Nanobody variants against a bacterial DUF1064 domain-containing protein

The starting design was a 122-residue nanobody, modelled against the strands, loops and a neighbouring helix of a bacterial DUF1064 domain-containing protein.

Target: MVKREGVDRMLALGRLKTGEMNKTEAAYAERLRALQSAGEIQWHRFEGLKLRLADNTFYTPDFAVMAADGVMECHEVKGHWQDDARAKIKIAAAMYPFRFIAVKVRRKRDGGGWEVEEF

Starting binder: QVQLQESGGGLVQPGGSLRLSCAASGFISRIGVMSWVRQAPGEGREWVSSIISARGSTYYADSVKGRFTIARDNVKNTLYLLMDSLKSDDTAVYYCAKSLTEDPYSRDYKYWGQGTQVTVSS

Co-folded model of the target and the binder:
């Protein structure tokens, strides 16, 4: 059965420009799946939105998320934080009527789990 | 500005029960910890109970285990504290608090409510 054939074709078509999830992003996708199962979000998609910030300047959040209350959220998974990435999130948050957060995996020696920055 | 708002406090006799509620006025992240913290007159704040939102994992101070139950409505993102077998020692202002870190033992809360008074007196 080719249940994932449509998804594989979208990834193949996106082979022109898309990236794969890294391990931290994949771990966060599992958390989003759990949130969806719990009814806290309706839907999520890796790199599901590309936001224009200015001429020749775009921002693709790691995850597009539809919250249970019907508001779109953009979740950025922080690996190595660069100044230009934070700037793009701040600009996007000022321009779009969406919620923007960044999530970072906590070190195991600090108790593990995730921590959140809200924009 | 997001605000947490507690309700449900009041005066009860020893052995009685109360249910506290906590609601947010705006967006708070679903990731992190929601907690109840209490402060008796003339005393410091005492952590009571926490829940990690997505997993539903619950944590209790020894002084309240078996008597208090923390619960969360996942859709409404509303926090509850069900208090049974209340004692005079439970008299305090009860605060709802939210941490942006999934450490149930961290006390670094970003959002606080204004508190609701619980008084256990004969």
């Amino acid at each position: 059965m080719v249940k994932r054939e449509g998804v594989d074709r979208m990834l193949a078509l996106g082979r022109l420009k898309t990236g794969e999830m890294n391990k931290t992003e994949a771990a966060y996708a599992e958390r989003l799946r759990a949130l969806q199962s719990a009814g806290e979000i309706q839907w999520h998609r890796f790199e599901g939105l590309k936001l224009r910030l200015a001429d020749n300047t775009f921002y693709t959040p790691d995850f597009a998320v539809m919250a249970a209350d019907g508001v779109m959220e953009c979740h950025e998974v922080k690996g190595h934080w660069q100044d230009d990435a934070r700037a793009k999130i701040k600009i996007a948050a000022a321009m779009y009527p969406f919620r923007f957060i960044a999530v970072k995996v906590r070190r195991k020696r600090d108790g593990g789990g995730w921590e959140v920055e809200e924009f | 500005q997001v605000q947490l708002q507690e309700s449900g406090g009041g005066l009860v006799q020893p052995g009685g029960s109360l249910r506290l509620s906590c609601a947010a006025s705006g967006f708070i992240s679903r990731i992190g910890v929601m907690s109840w913290v209490r402060q008796a007159p003339g005393e410091g704040r005492e952590w009571v109970s926490s829940i990690i939102s997505a997993r539903g994992s619950t944590y209790y101070a020894d002084s309240v285990k078996g008597r208090f139950t923390i619960a969360r409505d996942n859709v409404k993102n509303t926090l509850y504290l069900l208090m049974d077998s209340l004692k005079s020692d439970d008299t305090a202002v009860y605060y709802c608090a939210k941490s942006l870190t999934e450490d149930p033992y961290s006390r670094d809360y970003k959002y606080w409510g204004q508190g609701t008074q619980v008084t256990v007196s004969s």

All structures and outcomes here are a model's predictions, plausible but untested by experiment. Numbering runs sequentially along each chain, without an antibody scheme, and residues belong to the binder unless marked as the target's.

CDR3 lay along a target strand, with Leu100 and Glu102 making backbone hydrogen bonds to target Val116 and Trp114. Glu102 and Asp103 formed salt bridges with target Arg31 and Arg106, respectively. In CDR1, Phe27 rested on target Arg99 and Ile101, and Ile31 on target Tyr28 and Val116. CDR2 faced the helix, while framework Arg72 paired with target Glu40. Each trial mutated the baseline, meaning the best design so far.

Trial 1. Introduced into the binder, T101V/E102T gave a predicted affinity that was severely compromised. Thr101 had leaned on target Arg106 and Glu115, while Glu102 had linked target Arg31 and Trp114. The variant could not be placed reliably. Short, neutral threonine cannot replace a salt bridge, which may explain the loss, although the two mutations were not separated.

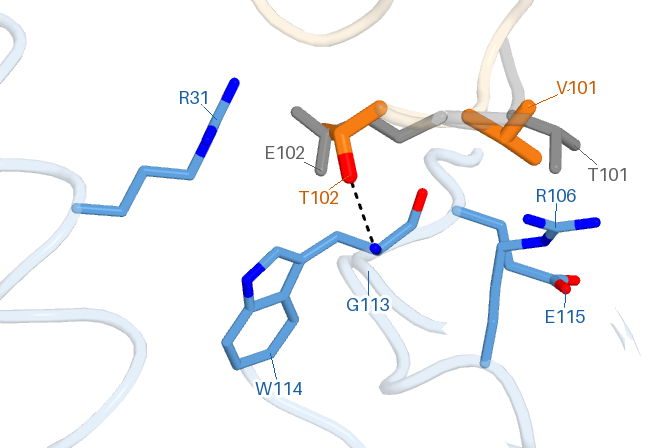
T101V/E102T near target Arg31, Arg106, Trp114 and Glu115, with old side chains gray, new ones orange and target residues blue. Only one of the repeated predictions is pictured each time, with dashes for its possible hydrogen bonds; the text follows the consensus of the predictions, so the two can differ.

Trial 2. F27T/R30H against the baseline came out heavily in the baseline's favor for predicted binding. Thr27 gave up the aromatic packing on target Arg99 and Ile101 for a hydrogen bond to target Glu118. His30 touched target Ile41 and made a hydrogen bond to target Glu73, where arginine had made a salt bridge. The new contacts apparently did not repay those lost.

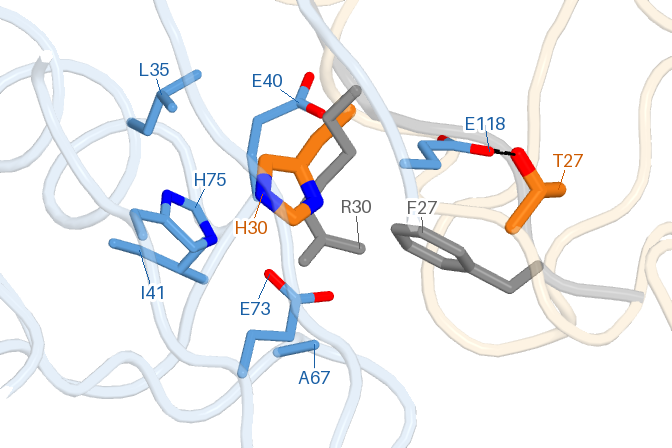
F27T/R30H with target Glu40, Ile41, Glu73 and Glu118.

Trial 3. Relative to the baseline, I52T/D103N made the modelled interaction weaker. Neutral Asn103 lost the salt bridge to target Arg106, and the pairing of Arg72 with target Glu40 also disappeared. Position 52 had no lasting target contact as either residue, so any effect there was presumably indirect.

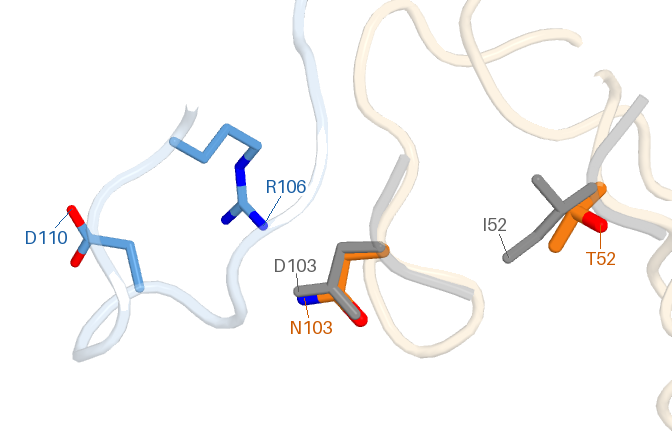
I52T/D103N with target Arg106 and Asp110.

Trial 4. Put simply, R55V was predicted to make the binder hold the target more tightly. Arg55 had placed a positive charge near target Arg31, whereas valine only grazed that residue. Relief of repulsion probably explained the gain, which came even though Ile31 lost contact with target Tyr28 and Ala54 with target Leu35. R55V was carried forward.

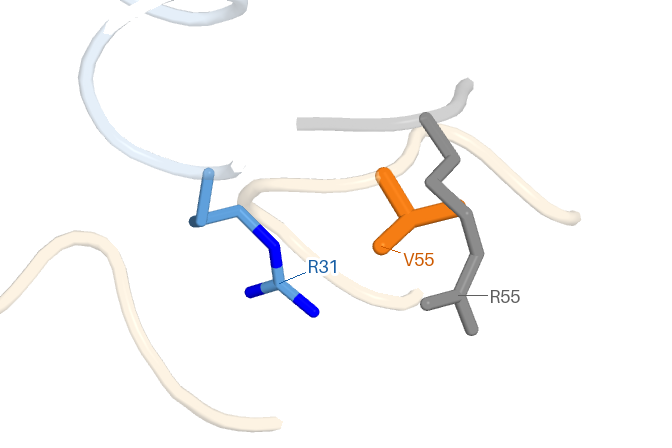
R55V beside target Arg31.

Trial 5. Modelling I31L/A54G suggested better binding. Ile31 had by then lain against target Trp114 and Val116; leucine kept the valine contact and reached target Tyr28 and Arg31 on the helix. Gly54 lost alanine's packing on target Arg31, perhaps making room for that shift. Arg30 also moved its salt bridge from target Glu73 to target Glu40. Both mutations entered the baseline.

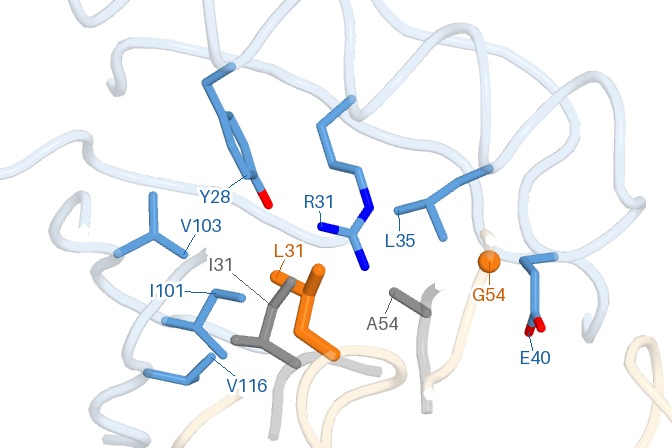
I31L/A54G among target Tyr28, Arg31, Leu35, Glu40 and Val116.

Trial 6. Once introduced, L31V/S53P improved the computed affinity. Val31 left the helix for target Trp114, Glu115 and Val116, and Pro53 lacked serine's backbone hydrogen bond to target Arg31. Elsewhere, Lys98 gained a salt bridge to target Glu118 and Phe27 reached target Glu73. Closer strand packing or a stiffer CDR2 may have helped. The pair was kept.

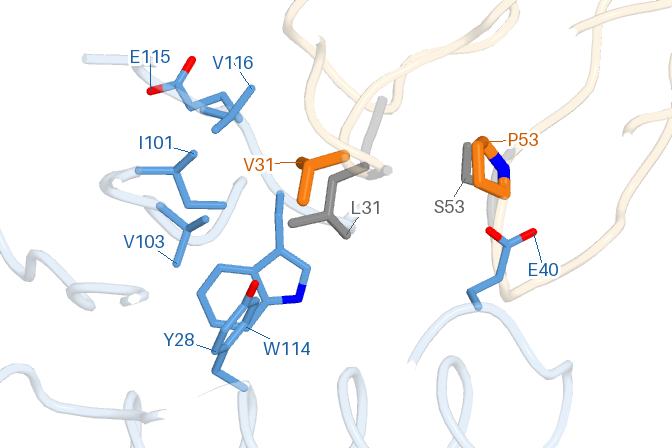
L31V/S53P with target Glu40, Trp114, Glu115 and Val116.

Trial 7. Between I28Y and the baseline, the predicted binding advantage went to the baseline by a wide margin. Ile28 had only brushed target Glu118. Tyrosine settled on target Arg99, but Phe27 lost target Glu73 and Ile101, and Ser29 lost a hydrogen bond to target Glu118. The added ring seemed to win its contact at its neighbours' expense.

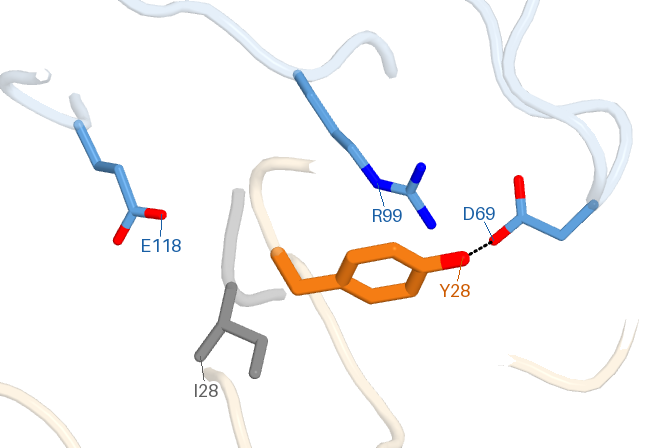
I28Y near target Asp69, Arg99 and Glu118.

Trial 8. Compared with the baseline, V31I/I52T/D103N made the predicted interaction much weaker. Val31 had fitted against the target strand, Asp103 had paired with target Arg106, and Ile52 had no regular partner. No dependable arrangement emerged for the variant, so its contacts could not show which mutation was responsible.

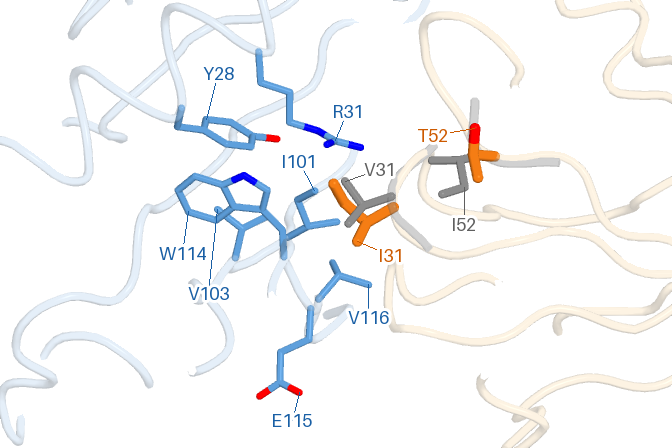
V31I and I52T with target Tyr28, Arg31, Trp114 and Val116.

Trial 9. In plain terms, V31I/L100N/D103N was expected to make the binder stick more tightly. Asn100 kept leucine's backbone pairing and packing with target Val116, and added hydrogen bonds to that residue's backbone and to target Glu118. Ile31 touched target Arg31 and Val116, and Lys110 gained a salt bridge to target Glu118, while Asn103 gave up the one to target Arg106. An amide plausibly suited this polar strand edge. All three were kept. Since V31I and D103N also appeared in trial 8, the contrast pointed to adding L100N, omitting I52T, or both.

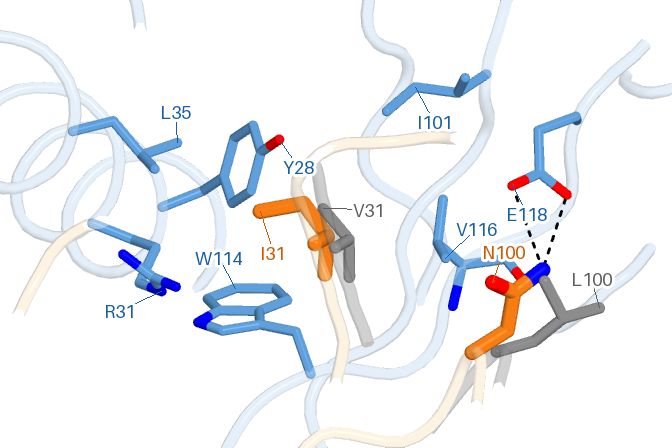
V31I and L100N with target Arg31, Trp114, Val116 and Glu118.

Trial 10. Evaluating S29T/G54R/N100F suggested far poorer binding in the model, with no trustworthy placement of the binder. Ser29 and Asn100 had both engaged target Val116 and Glu118, and Gly54 had skimmed the helix. Every replacement was larger, so crowding was possible. Phenylalanine also lacked the amide's hydrogen bonding, and arginine may have been repelled by target Arg31.

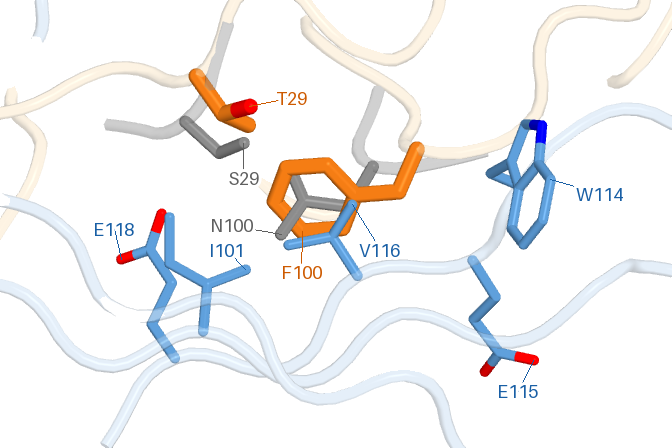
S29T and N100F with target Ile101, Val116 and Glu118.

Trial 11. Built into the binder, F27Y/E102L sharply reduced the predicted affinity. Phe27 had nestled among target Glu73, Arg99, Ile101 and Glu118, where an extra hydroxyl might not fit. Leucine could not reproduce the salt bridge from Glu102 to target Arg31. The variant's position was too uncertain to check either explanation.

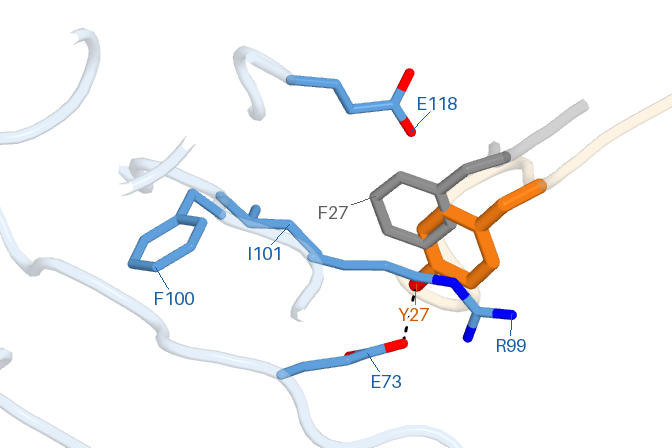
F27Y among target Glu73, Arg99, Ile101 and Glu118.

Trial 12. N103S versus the baseline was a tie in predicted binding. Asparagine and serine each made only glancing contact with target Arg106, so exchanging these neutral polar side chains apparently mattered little. Asn103 stayed.

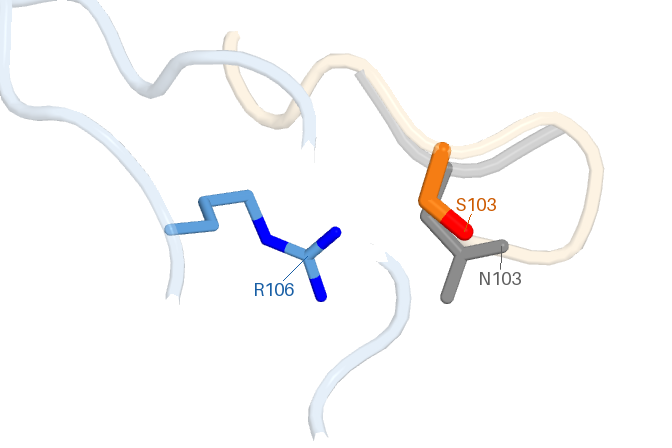
N103S beside target Arg106.

Trial 13. Relative to the baseline, S29K greatly weakened the computed interaction. Ser29 had sat against target Val116 and Glu118, hydrogen bonding to the latter through its backbone. The lysine variant yielded no reliable complex. Although the nearby glutamate offered an opposite charge, the site probably lacked room for such a long side chain.

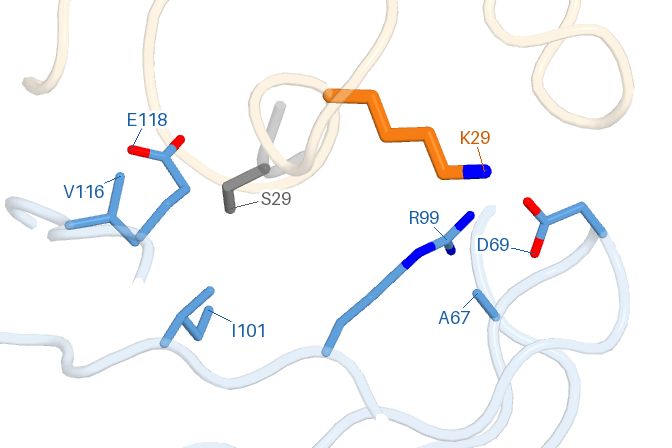
S29K laid onto the earlier design's pose, with target Arg99, Ile101, Val116 and Glu118.

Trial 14. Simply stated, I31N/P53M was predicted to make the binder's grip much looser. Asn31 still touched target Val116 but exchanged packing on target Arg31 for a hydrogen bond. Met53 lost the backbone hydrogen bond that Pro53 made to that arginine in this baseline. Arg30 swung from target Glu40 back to target Glu73, near the like charge of target Arg99. Reduced hydrophobic packing and a more flexible CDR2 were both possible causes.

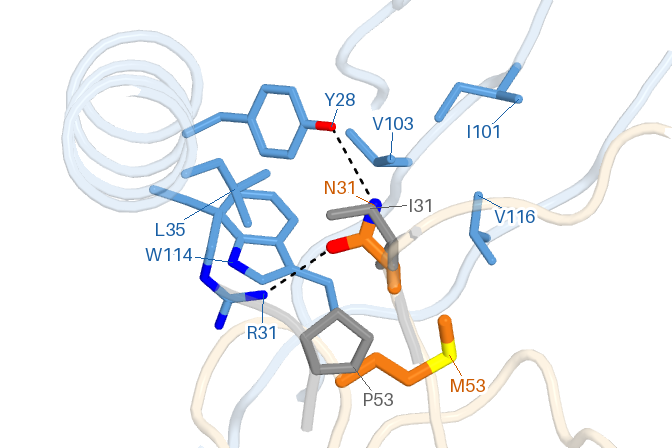
I31N/P53M with target Tyr28, Arg31, Leu35 and Val116.

Trial 15. Modelling F27N suggested poorer binding. Asparagine hydrogen bonded to the backbone of target Phe119 but abandoned the ring's contacts with target Glu73, Arg99, Ile101 and Glu118. Ser29 also slipped off target Val116, and Val75 off target Ala68. This single mutation supported the inference that broad packing mattered more here than a new polar bond.

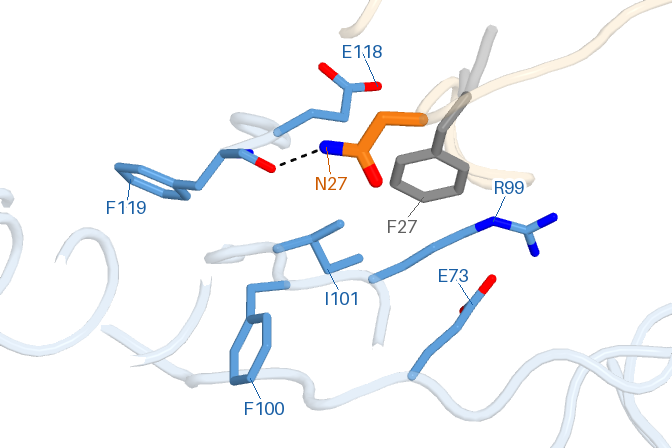
F27N with target Glu73, Arg99, Ile101, Glu118 and Phe119.

Trial 16. Introducing N100I/E102H left the expected affinity badly compromised. Ile100 lay on target Glu115 and His102 on target Arg31, but their predecessors' hydrogen bonds to target Val116, Glu118 and Trp114 were gone, as was the salt bridge to target Arg31. CDR3 appeared to have lost its strand pairing, despite a new bond from Lys110 to the backbone of target Val116.

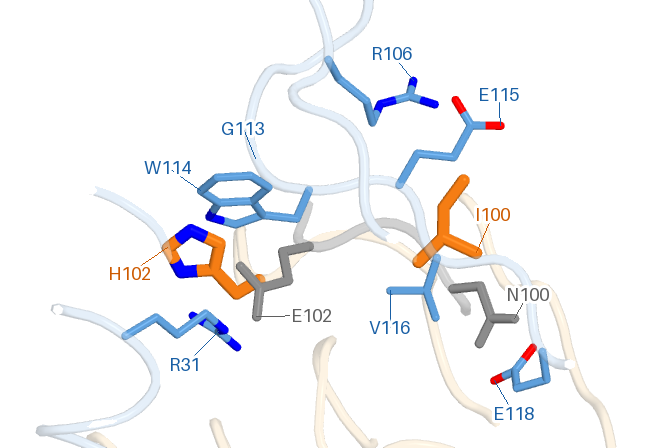
N100I/E102H with target Arg31, Trp114, Glu115, Val116 and Glu118.

Trial 17. With I31V/N100L/T101I set against the baseline, predicted binding favored the baseline. Leu100 preserved the backbone pairing with target Val116 but lacked asparagine's additional hydrogen bonds, and Lys110 lost its salt bridge to target Glu118. Val31 no longer reached target Arg31, while Ile101 rested on target Arg106 as threonine had. The thinner polar network was a plausible cause, consistent with trial 9, though neither trial isolated position 100.

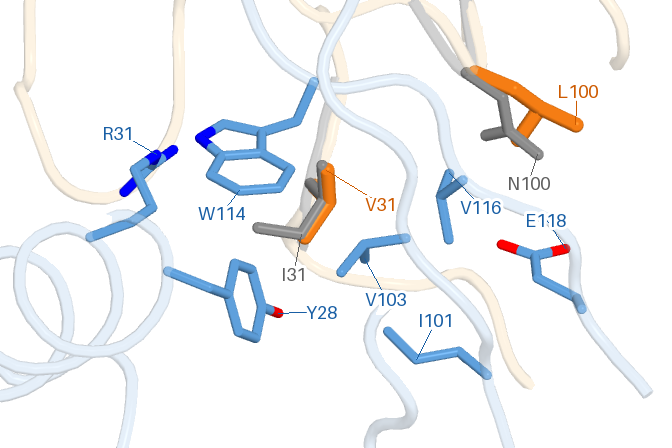
I31V and N100L with target Tyr28, Arg31, Val116 and Glu118.

Trial 18. Compared with the baseline, K98I made the modelled interaction far weaker. Lys98 had only skirted target Val116 and Glu118, and isoleucine made no persistent contact, so direct contacts did not explain the size of the loss. Ser29, Ile31 and Asn74 each lost some packing, which hinted that the lysine supported the binder's shape or orientation. Its charge near target Glu118 may also have counted.

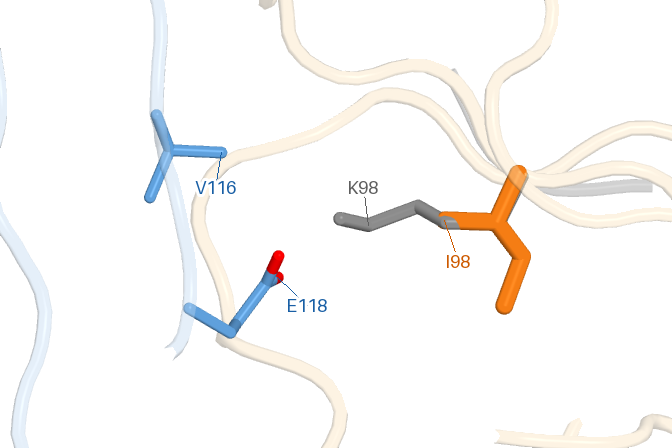
K98I near target Val116 and Glu118.

The best design overall came from trial 9 and was predicted to bind far better than the start. It carried S53P/A54G/R55V/L100N/D103N, with position 31 back at isoleucine.

Final binder: QVQLQESGGGLVQPGGSLRLSCAASGFISRIGVMSWVRQAPGEGREWVSSIIPGVGSTYYADSVKGRFTIARDNVKNTLYLLMDSLKSDDTAVYYCAKSNTENPYSRDYKYWGQGTQVTVSS

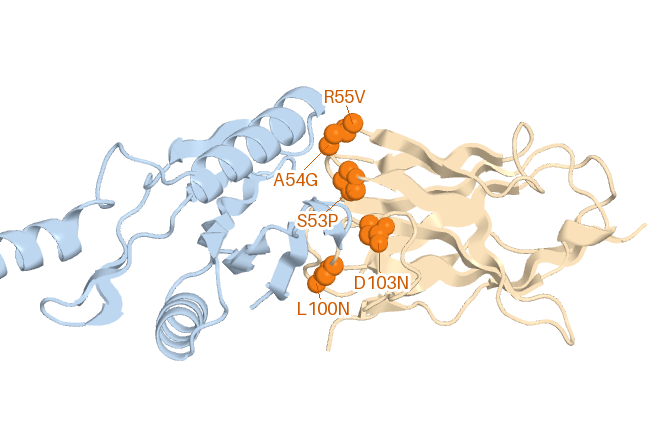
The whole final complex, with the target pale blue, the binder pale orange and side chains that differ from the start as orange spheres.

The predictions favored a binder whose CDR3 paired with the backbone of target Trp114 and Val116. Glutamate at 102 supplied a charge opposite target Arg31, and asparagine at 100 joined Lys110 and Tyr111 around target Glu118. In CDR1 they favored phenylalanine at 27, a small serine at 29 and an aliphatic side chain at 31, with Arg30 joining framework Arg72 at target Glu40. The preferred CDR2 had compact, uncharged Pro53, Gly54 and Val55. Lys98 was worth keeping despite its slight contact, whereas position 103 accepted asparagine or serine.

The predictions disfavored positive charge at 55 near target Arg31, tyrosine at 28, a long side chain at 29 and a small polar one at 27. Less certainly, because these changes came only in combinations, they also argued against replacing Ile52 or Glu102, making position 31 polar, or putting arginine at 54.